# Reshaping a nanobody against a Knr4/Smi1-like domain-containing protein

The target is a Knr4/Smi1-like domain-containing protein: MDLVNHLLHDVKPSLSTHDLQQLNTAWGATKEDVDLLQLAYPHCPTSLISLLEKVDGTYHRDYGNNKIAVYMLGSGDKDIEYPYYLLSIQQMLHSSKEEEDISYLLEEGDDEAVDSQINSEGLLPGTYIHFSDCMNNGGTSRLFIDFNPSHEGVSGQIIRFFHDPDEYKVIANSFDEYLQQLIDNVFAFLKEEEE

The starting nanobody, numbered sequentially along its chain: QVQLVETGGGLVQPGGSLRLSCTASGFKFKFYPMNWVRQAPGKGLEWLSLIAALDGPTSYADSVKGRFTISRDNAKNTLYLQMNSLQPDDTAVYFCARFSFPILFLDLEGLDHWGQGTQVTVSS

Predicted complex (target, then binder):
Amino acid sequence: MDLVNHLLHDVKPSLSTHDLQQLNTAWGATKEDVDLLQLAYPHCPTSLISLLEKVDGTYHRDYGNNKIAVYMLGSGDKDIEYPYYLLSIQQMLHSSKEEEDISYLLEEGDDEAVDSQINSEGLLPGTYIHFSDCMNNGGTSRLFIDFNPSHEGVSGQIIRFFHDPDEYKVIANSFDEYLQQLIDNVFAFLKEEEE
Amino acid sequence: QVQLVETGGGLVQPGGSLRLSCTASGFKFKFYPMNWVRQAPGKGLEWLSLIAALDGPTSYADSVKGRFTISRDNAKNTLYLQMNSLQPDDTAVYFCARFSFPILFLDLEGLDHWGQGTQVTVSS
């Protein structure tokens, strides 16, 4: 079973009945949108493309008459209690036009706020894909694929911007490693204990 | 500031070859898909070719496919167009142009910066 089919197979039992019904209304990205993403990001991971060809986003997405909002992703290292949405290709393209300015964290001399694997120039248009948002705890946290790392980093590394306090951290060295972490953690970020 | 400068145009006989260059400055060239467009005398703009960011794939208009080859040298911030088997109706001003982000359409409206152009004349 390939990685994306494994991810989708394993995430579905972790969803509520309502969220599973919403996810089941989703469809994959158009060929036109996939071509645009690959034109802009020729090193886009094949697993991200494969995922988007099955589900073109879960963040306020309109699939016919259905608007869905389904958490299906997460981060690997902040209590795993904060689930993330998958952005659509169109949302990725619109969001990744903006610079992620990290200079304010570097100027404060806070070496732990910005991972040394991240280029000190920040995340510039064309150098990253913003593929996921977390909409909890009074702010927005984001996930990126970074194609322009520092000398200590790896092209394709996964960066998390976490809000309050602000930090940029490399959470995986590839998208496949990131997806494998979600599978290995048994989607614990979706399986909140009954409270 | 973004600048694109085309060179390499000139007069060539039918069946001949010519190589155009476009030197880029003021932006991270390697992360931008790049294009060649031409305008024949008294005609509108005609998109010819694109090359994706980095070392990505290429695409060509049917009118030049098989005769023209787009390439890029990211270390030199330079875009190239190799033109072979030139015919009189290839006579035009040739422009290089870049897409702005976001890249939402593969048409001329998405091209935000253009060079001044270089004249190619195919005549016996």
């Amino acid at each position: 079973m390939d990685l994306v089919n494994h991810l989708l197979h394993d995430v579905k039992p972790s969803l509520s009945t309502h969220d599973l019904q919403q996810l089941n209304t989703a469809w994959g990205a158009t060929k036109e949108d996939v071509d645009l993403l690959q034109l802009a990001y020729p090193h886009c991971p094949t697993s991200l493309i494969s995922l988007l060809e099955k589900v073109d986003g879960t963040y306020h997405r309109d699939y016919g008459n259905n608007k869905i909002a389904v958490y299906m992703l997460g981060s690997g290292d902040k209590d795993i209690e904060y689930p993330y949405y998958l952005l659509s290709i169109q949302q990725m393209l619109h969001s990744s036009k903006e610079e992620e300015d990290i200079s304010y964290l570097l100027e404060e001399g806070d070496d732990e706020a910005v991972d040394s694997q991240i280029n000190s120039e920040g995340l510039l248009p064309g150098t990253y894909i913003h593929f996921s948002d977390c909409m909890n705890n009074g702010g927005t946290s984001r996930l990126f694929i970074d194609f322009n790392p520092s000398h200590e980093g790896v092209s394709g590394q996964i960066i998390r911007f976490f809000h309050d306090p602000d930090e940029y951290k490399v959470i995986a060295n590839s998208f496949d490693e990131y997806l494998q972490q979600l599978i290995d953690n048994v989607f614990a970020f979706l399986k909140e204990e009954e409270e | 500031q973004v600048q694109l400068v085309e060179t390499g145009g000139g007069l060539v006989q039918p069946g001949g070859s010519l190589r155009l260059s476009c030197t880029a400055s003021g932006f991270k060239f390697k992360f931008y898909p790049m294009n060649w467009v031409r305008q024949a005398p008294g005609k509108g703009l005609e998109w010819l070719s694109l090359i994706a960011a980095l070392d990505g794939p290429t695409s060509y208009a049917d009118s030049v496919k098989g005769r023209f080859t787009i390439s890029r040298d990211n270390a030199k911030n330079t875009l190239y167009l190799q033109m072979n088997s030139l015919q009189p109706d290839d006579t035009a001003v040739y422009f290089c142009a870049r897409f702005s982000f976001p890249i939402l359409f593969l048409d001329l409206e998405g091209l935000d910066h253009w060079g001044q152009g270089t004249q190619v004349t195919v005549s016996s």

All structures and binding outcomes here come from computation, and none from measurement.

## Step 1: F101I

In the binder's CDR3, F101 rests against target K97, P125 and G126. What happens when isoleucine takes its place?

Result: The variant ranks worse, so the starting design remains the template, the best design so far. No reliable binding pose emerges. Isoleucine branches close to the backbone, which may suit this loop poorly.

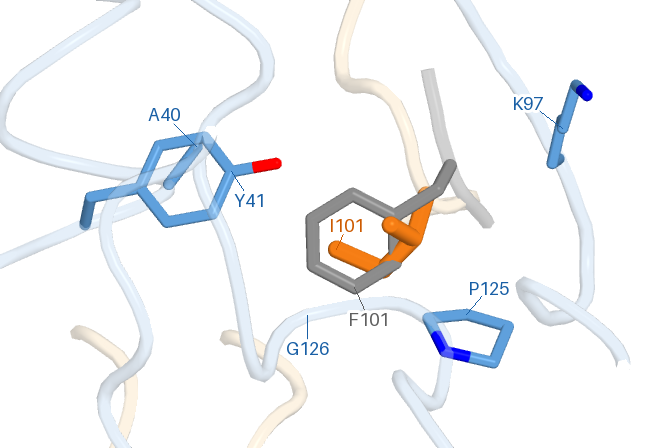
F101I near target K97, P125 and G126, with the old side chain gray, the new one orange and target residues blue. Throughout, dashed lines are the polar contacts of just the one model drawn; the description keeps to bonds found in a majority of the models.

## Step 2: A52L

The binder's A52, in CDR2, touches target L39. How does a larger hydrophobic side chain fare here?

Result: Predicted binding is weaker, and alanine stays. The nanobody cannot be placed with confidence, perhaps because leucine needs more room than this spot offers.

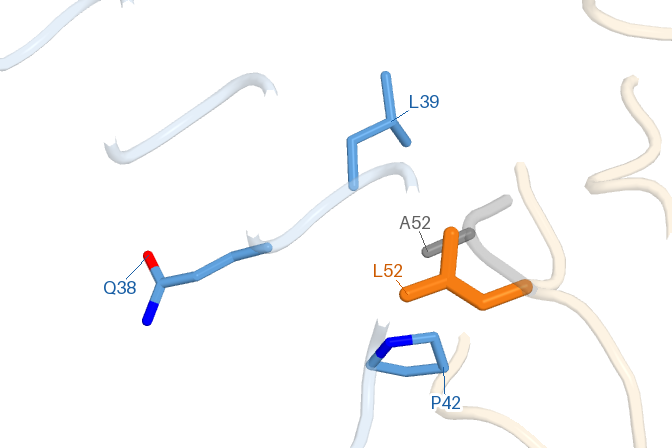
A52L beside target Q38, L39 and P42.

## Step 3: F31Y+A52G+I103P

Binder F31 in CDR1 meets target G126, T127 and N148, while A52 meets target L39, and I103 in CDR3 meets target A40. What follows from changing all three?

Result: Predicted affinity increases, and this becomes the template. Y31 keeps target G126 and T127, G52 only grazes target L39, and P103 reaches both L36 and A40 on a target helix. Binder A53 trades target P42 for A40 and gains a backbone-to-backbone hydrogen bond with target L39. Binder K28 loses its salt bridge to target E121 and its contact with L124. Glycine and proline may help the loops settle against the helix, but no single substitution can take the credit.

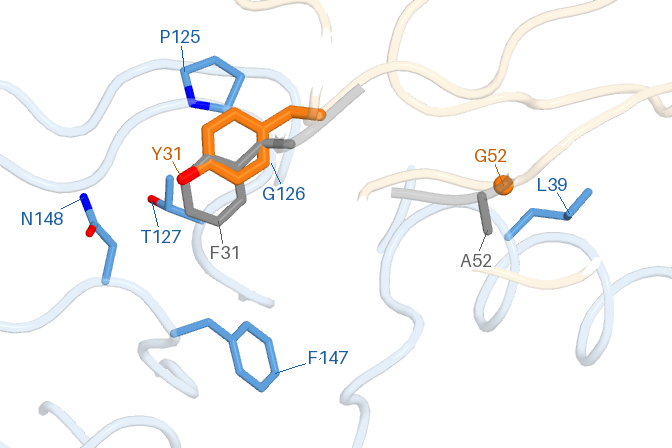
F31Y and A52G with target L39, G126, T127 and N148.

## Step 4: Y31F+F101L+P103I

Binder Y31 lies on target G126 and T127, P103 on target L36 and A40, and F101 now on target A40, Y41, P125 and G126. What do two reversions and a leucine at 101 bring?

Result: A predicted loss, leaving the template unchanged. There is no dependable pose to show which substitution is responsible.

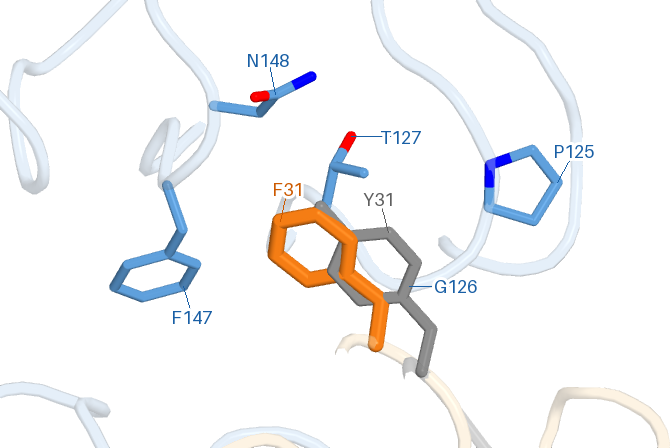
Y31F near target G126, T127 and N148.

## Step 5: P102M

In CDR3, P102 sits against L93 and K97 of a second target helix. How does flexible methionine compare with the proline ring?

Result: It ranks far worse and is dropped. The binding geometry becomes uncertain. Proline restricts the backbone, so it may hold CDR3 in a shape that fits this helix.

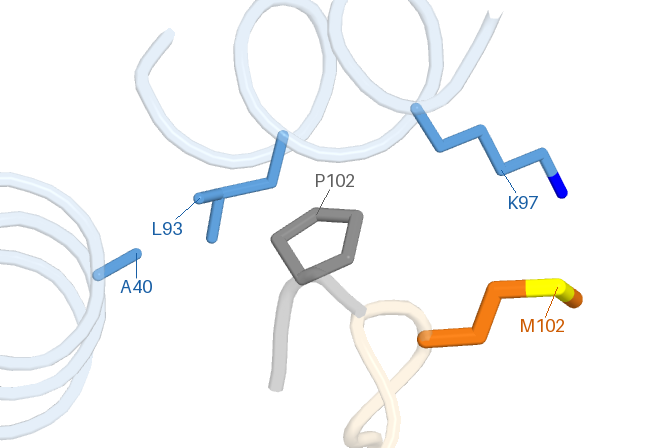
P102M laid onto the template's pose, with target A40, L93 and K97.

## Step 6: P103Y

Next along the binder, P103 contacts target L36 and A40. What does an aromatic side chain do here?

Result: Predicted affinity decreases sharply, so proline stays. No convincing pose is found. Tyrosine may be too bulky, and it also removes proline's restraint on the loop.

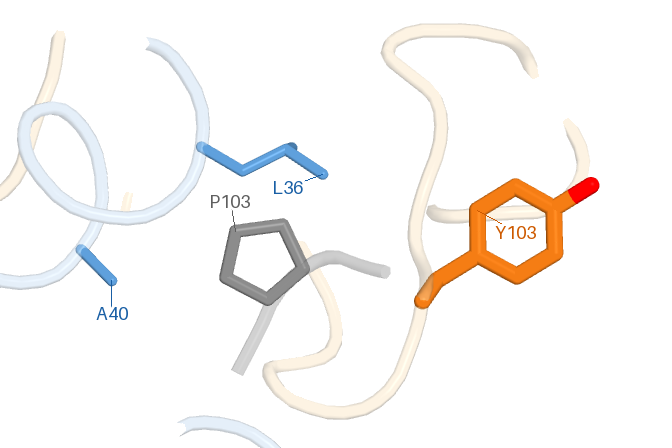
P103Y beside target L36 and A40.

## Step 7: D55T

D55 in CDR2 only brushes target P42 and H43. Does exchanging its negative charge for neutral threonine matter?

Result: Predicted binding is weaker, and the template stands. T55 makes no consistent contact with the target. Aspartate, which hydrogen-bonds to target H43 in the starting design, may offer a useful polar attraction or support the CDR2 turn.

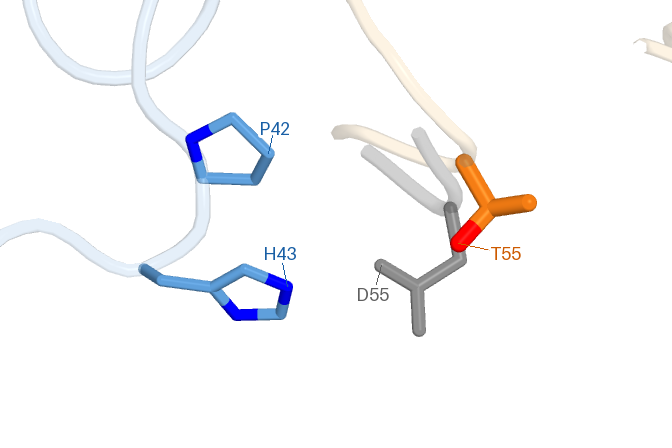
D55T near target P42 and H43.

## Step 8: Y31H+G52L+L54S

Binder Y31 touches target G126 and T127. In CDR2, G52 skims target L39 and L54 leans on target P42. How do histidine, leucine and serine do together?

Result: The predicted loss is large, and none is kept. Without a trustworthy pose, crowding at 52 and lost hydrophobic contact at 54 are only possibilities.

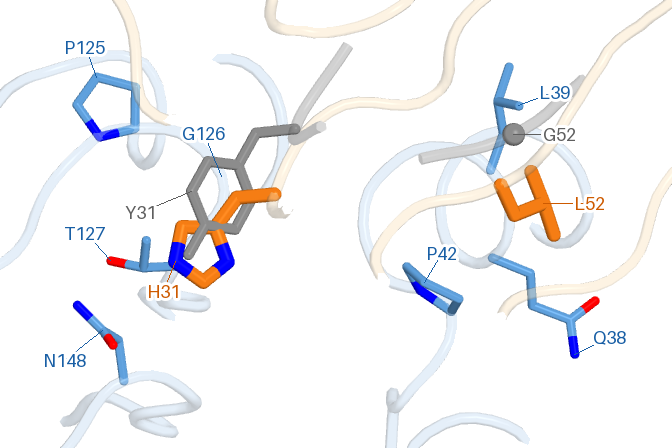
Y31H and G52L with target L39, P42, G126 and T127.

## Step 9: Y31F

The binder's Y31 ring covers target G126 and T127. What if only its hydroxyl is removed?

Result: The variant ranks about the same, and the template keeps tyrosine. F31 touches the same target residues, suggesting that the hydroxyl adds little and that the loss in step 4 comes from the CDR3 substitutions.

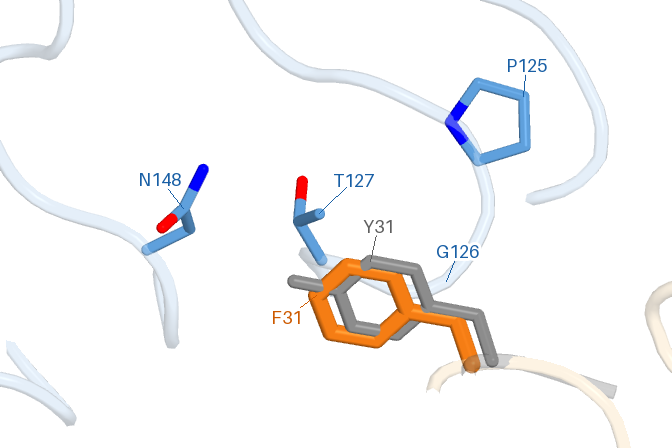
Y31F beside target P125, G126, T127 and N148.

## Step 10: F101A

Binder F101 spans target A40, Y41, P125 and G126. What comes of trimming it to a methyl group?

Result: Predicted binding is stronger, and A101 enters the template. It makes only glancing contact with target S96, K97, P125 and G126, while binder P102 gains contact with target Y41. Removing bulk may let the loop seat better, a relief that isoleucine or leucine would not give as fully.

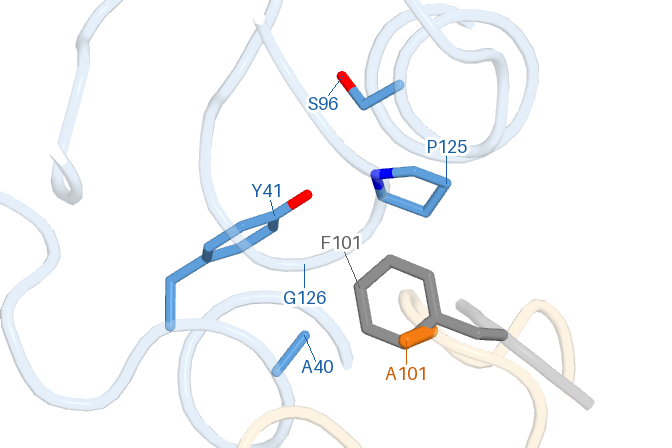
F101A among target A40, Y41, S96, P125 and G126.

## Step 11: P103V

Binder P103 still rests on target L36 and A40. How does valine, similar in size, compare?

Result: It ranks far worse and is discarded, with no clear pose. Since both valine and tyrosine bring large predicted losses, proline's backbone constraint probably matters more than its size.

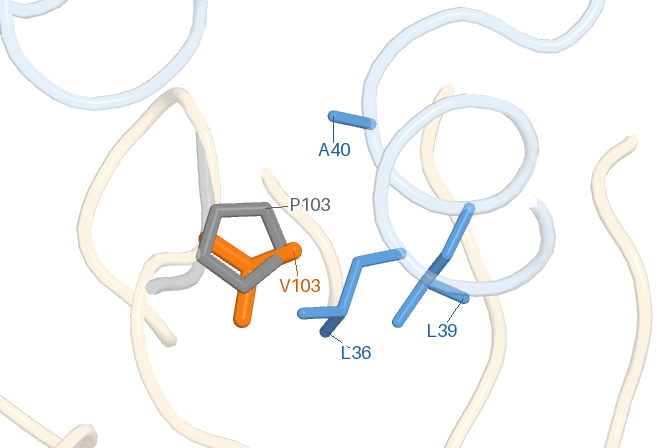
P103V near target L36, L39 and A40.

## Step 12: Y31F+A101G+L106Y

Binder Y31 meets target G126 and T127, and A101 grazes target S96, K97, P125 and G126. L106, also in CDR3, contacts target E32 and L36. Where does this combination land?

Result: Predicted binding is much weaker, and the template holds. The complex has no reliable arrangement. Y31F is neutral on the previous template, so suspicion falls on flexibility at 101, bulk at 106, or both.

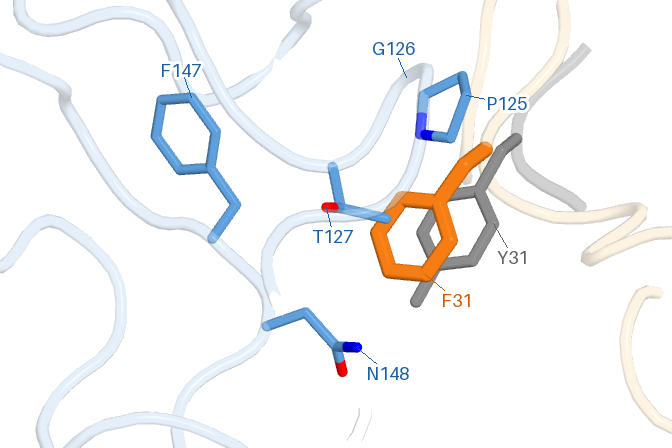
Y31F with target G126, T127 and F147.

## Step 13: F99G

At the start of CDR3, F99 presses against target L39. What happens without its side chain?

Result: A large predicted loss follows, so phenylalanine remains. The pose is unresolved. The ring plausibly both covers target L39 and braces CDR3, and glycine can do neither.

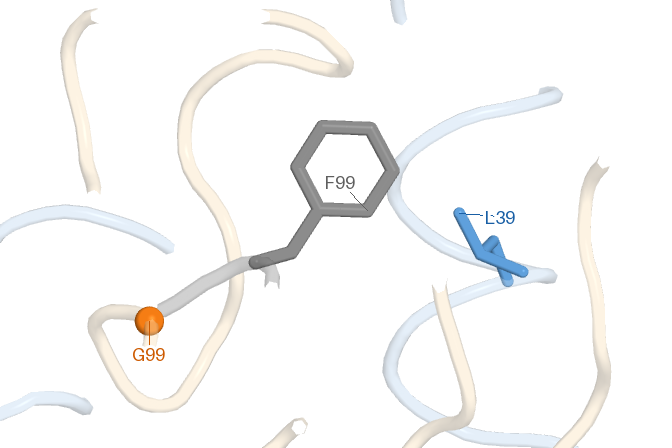
F99G beside target L39.

## Step 14: G52L

Binder G52 has only faint contact with target L39. What does leucine do as the sole substitution on this template?

Result: Predicted affinity decreases steeply, and glycine is retained. No confident placement emerges. Together with steps 2 and 8, this suggests that bulk here keeps the CDR2 backbone from approaching the target helix.

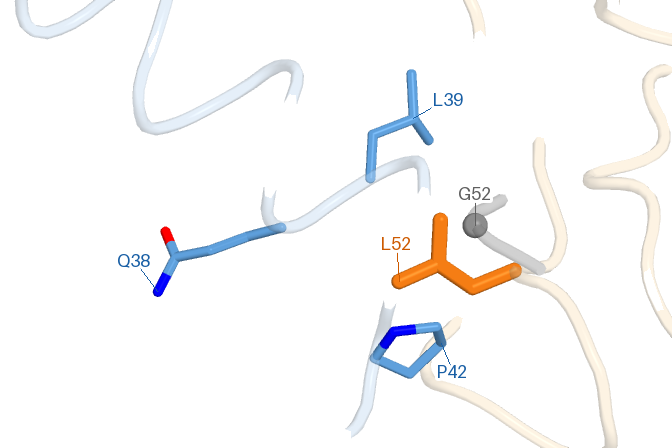
G52L near target Q38, L39 and P42.

## Step 15: Y31L+L50I+G56I

Binder Y31 sits on target G126 and T127. In CDR2, L50 contacts target L39 and G56 just reaches target P42. How do three aliphatic replacements fare?

Result: They rank far worse, and none carries forward. With the pose in doubt, contacts cannot explain the loss or assign it to one substitution.

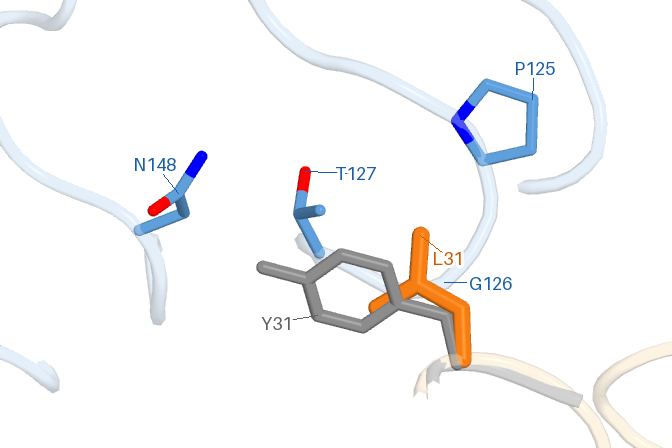
Y31L laid onto the template's pose, with target G126, T127 and N148.

## Step 16: P33L

In CDR1, P33 touches target L39. What follows when this proline becomes leucine?

Result: A predicted gain makes this the template. L33 keeps the contact with target L39, and binder K28 recovers its salt bridge to target E121. Leucine may fit its hydrophobic partner better, or losing proline may let CDR1 shift.

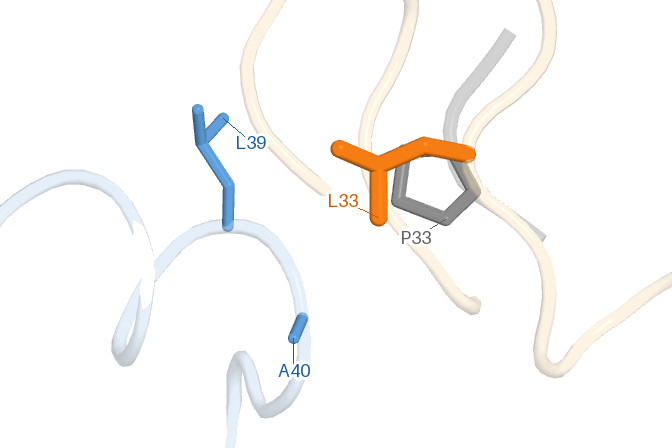
P33L beside target L39 and A40.

## What this target wants from a binder

The best design carries F31Y+P33L+A52G+F101A+I103P and ranks far better than the start, with a moderately confident predicted interface.

Its sequence: QVQLVETGGGLVQPGGSLRLSCTASGFKFKYYLMNWVRQAPGKGLEWLSLIGALDGPTSYADSVKGRFTISRDNAKNTLYLQMNSLQPDDTAVYFCARFSAPPLFLDLEGLDHWGQGTQVTVSS

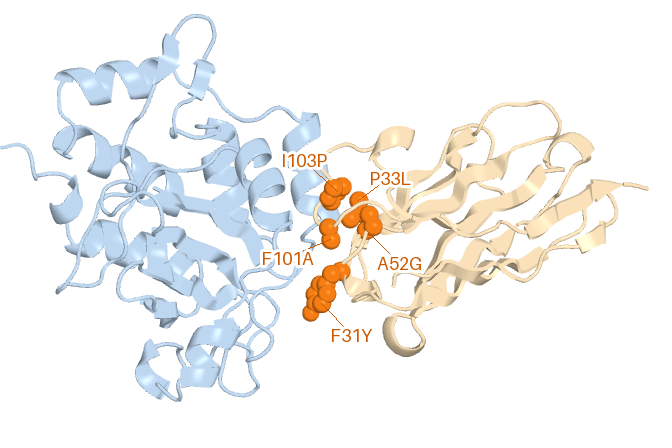
The final complex, with the target pale blue, the binder pale orange and side chains that differ from the start as orange spheres.

The predictions favor hydrophobic contact with two target helices. On the first, binder L33 and P57 meet target L39, whose backbone hydrogen-bonds to binder A53, while P103 and L106 cover target L36. On the second, binder P102 and L104 engage target L93 and K97. Along the target's loops, the favored design places an aromatic ring at 31 against target G126 and T127, L54 against target P42, and K28 opposite target E121.

In the binder, the predictions also favor proline at 102 and 103, leucine over proline at 33, phenylalanine at 99, aspartate at 55, a tiny residue at 52 and alanine at 101. They argue against leucine at 52, isoleucine at 101, stripping the ring from 99 and replacing either CDR3 proline. On this surface, a lightly touching position does not necessarily have room for a larger side chain.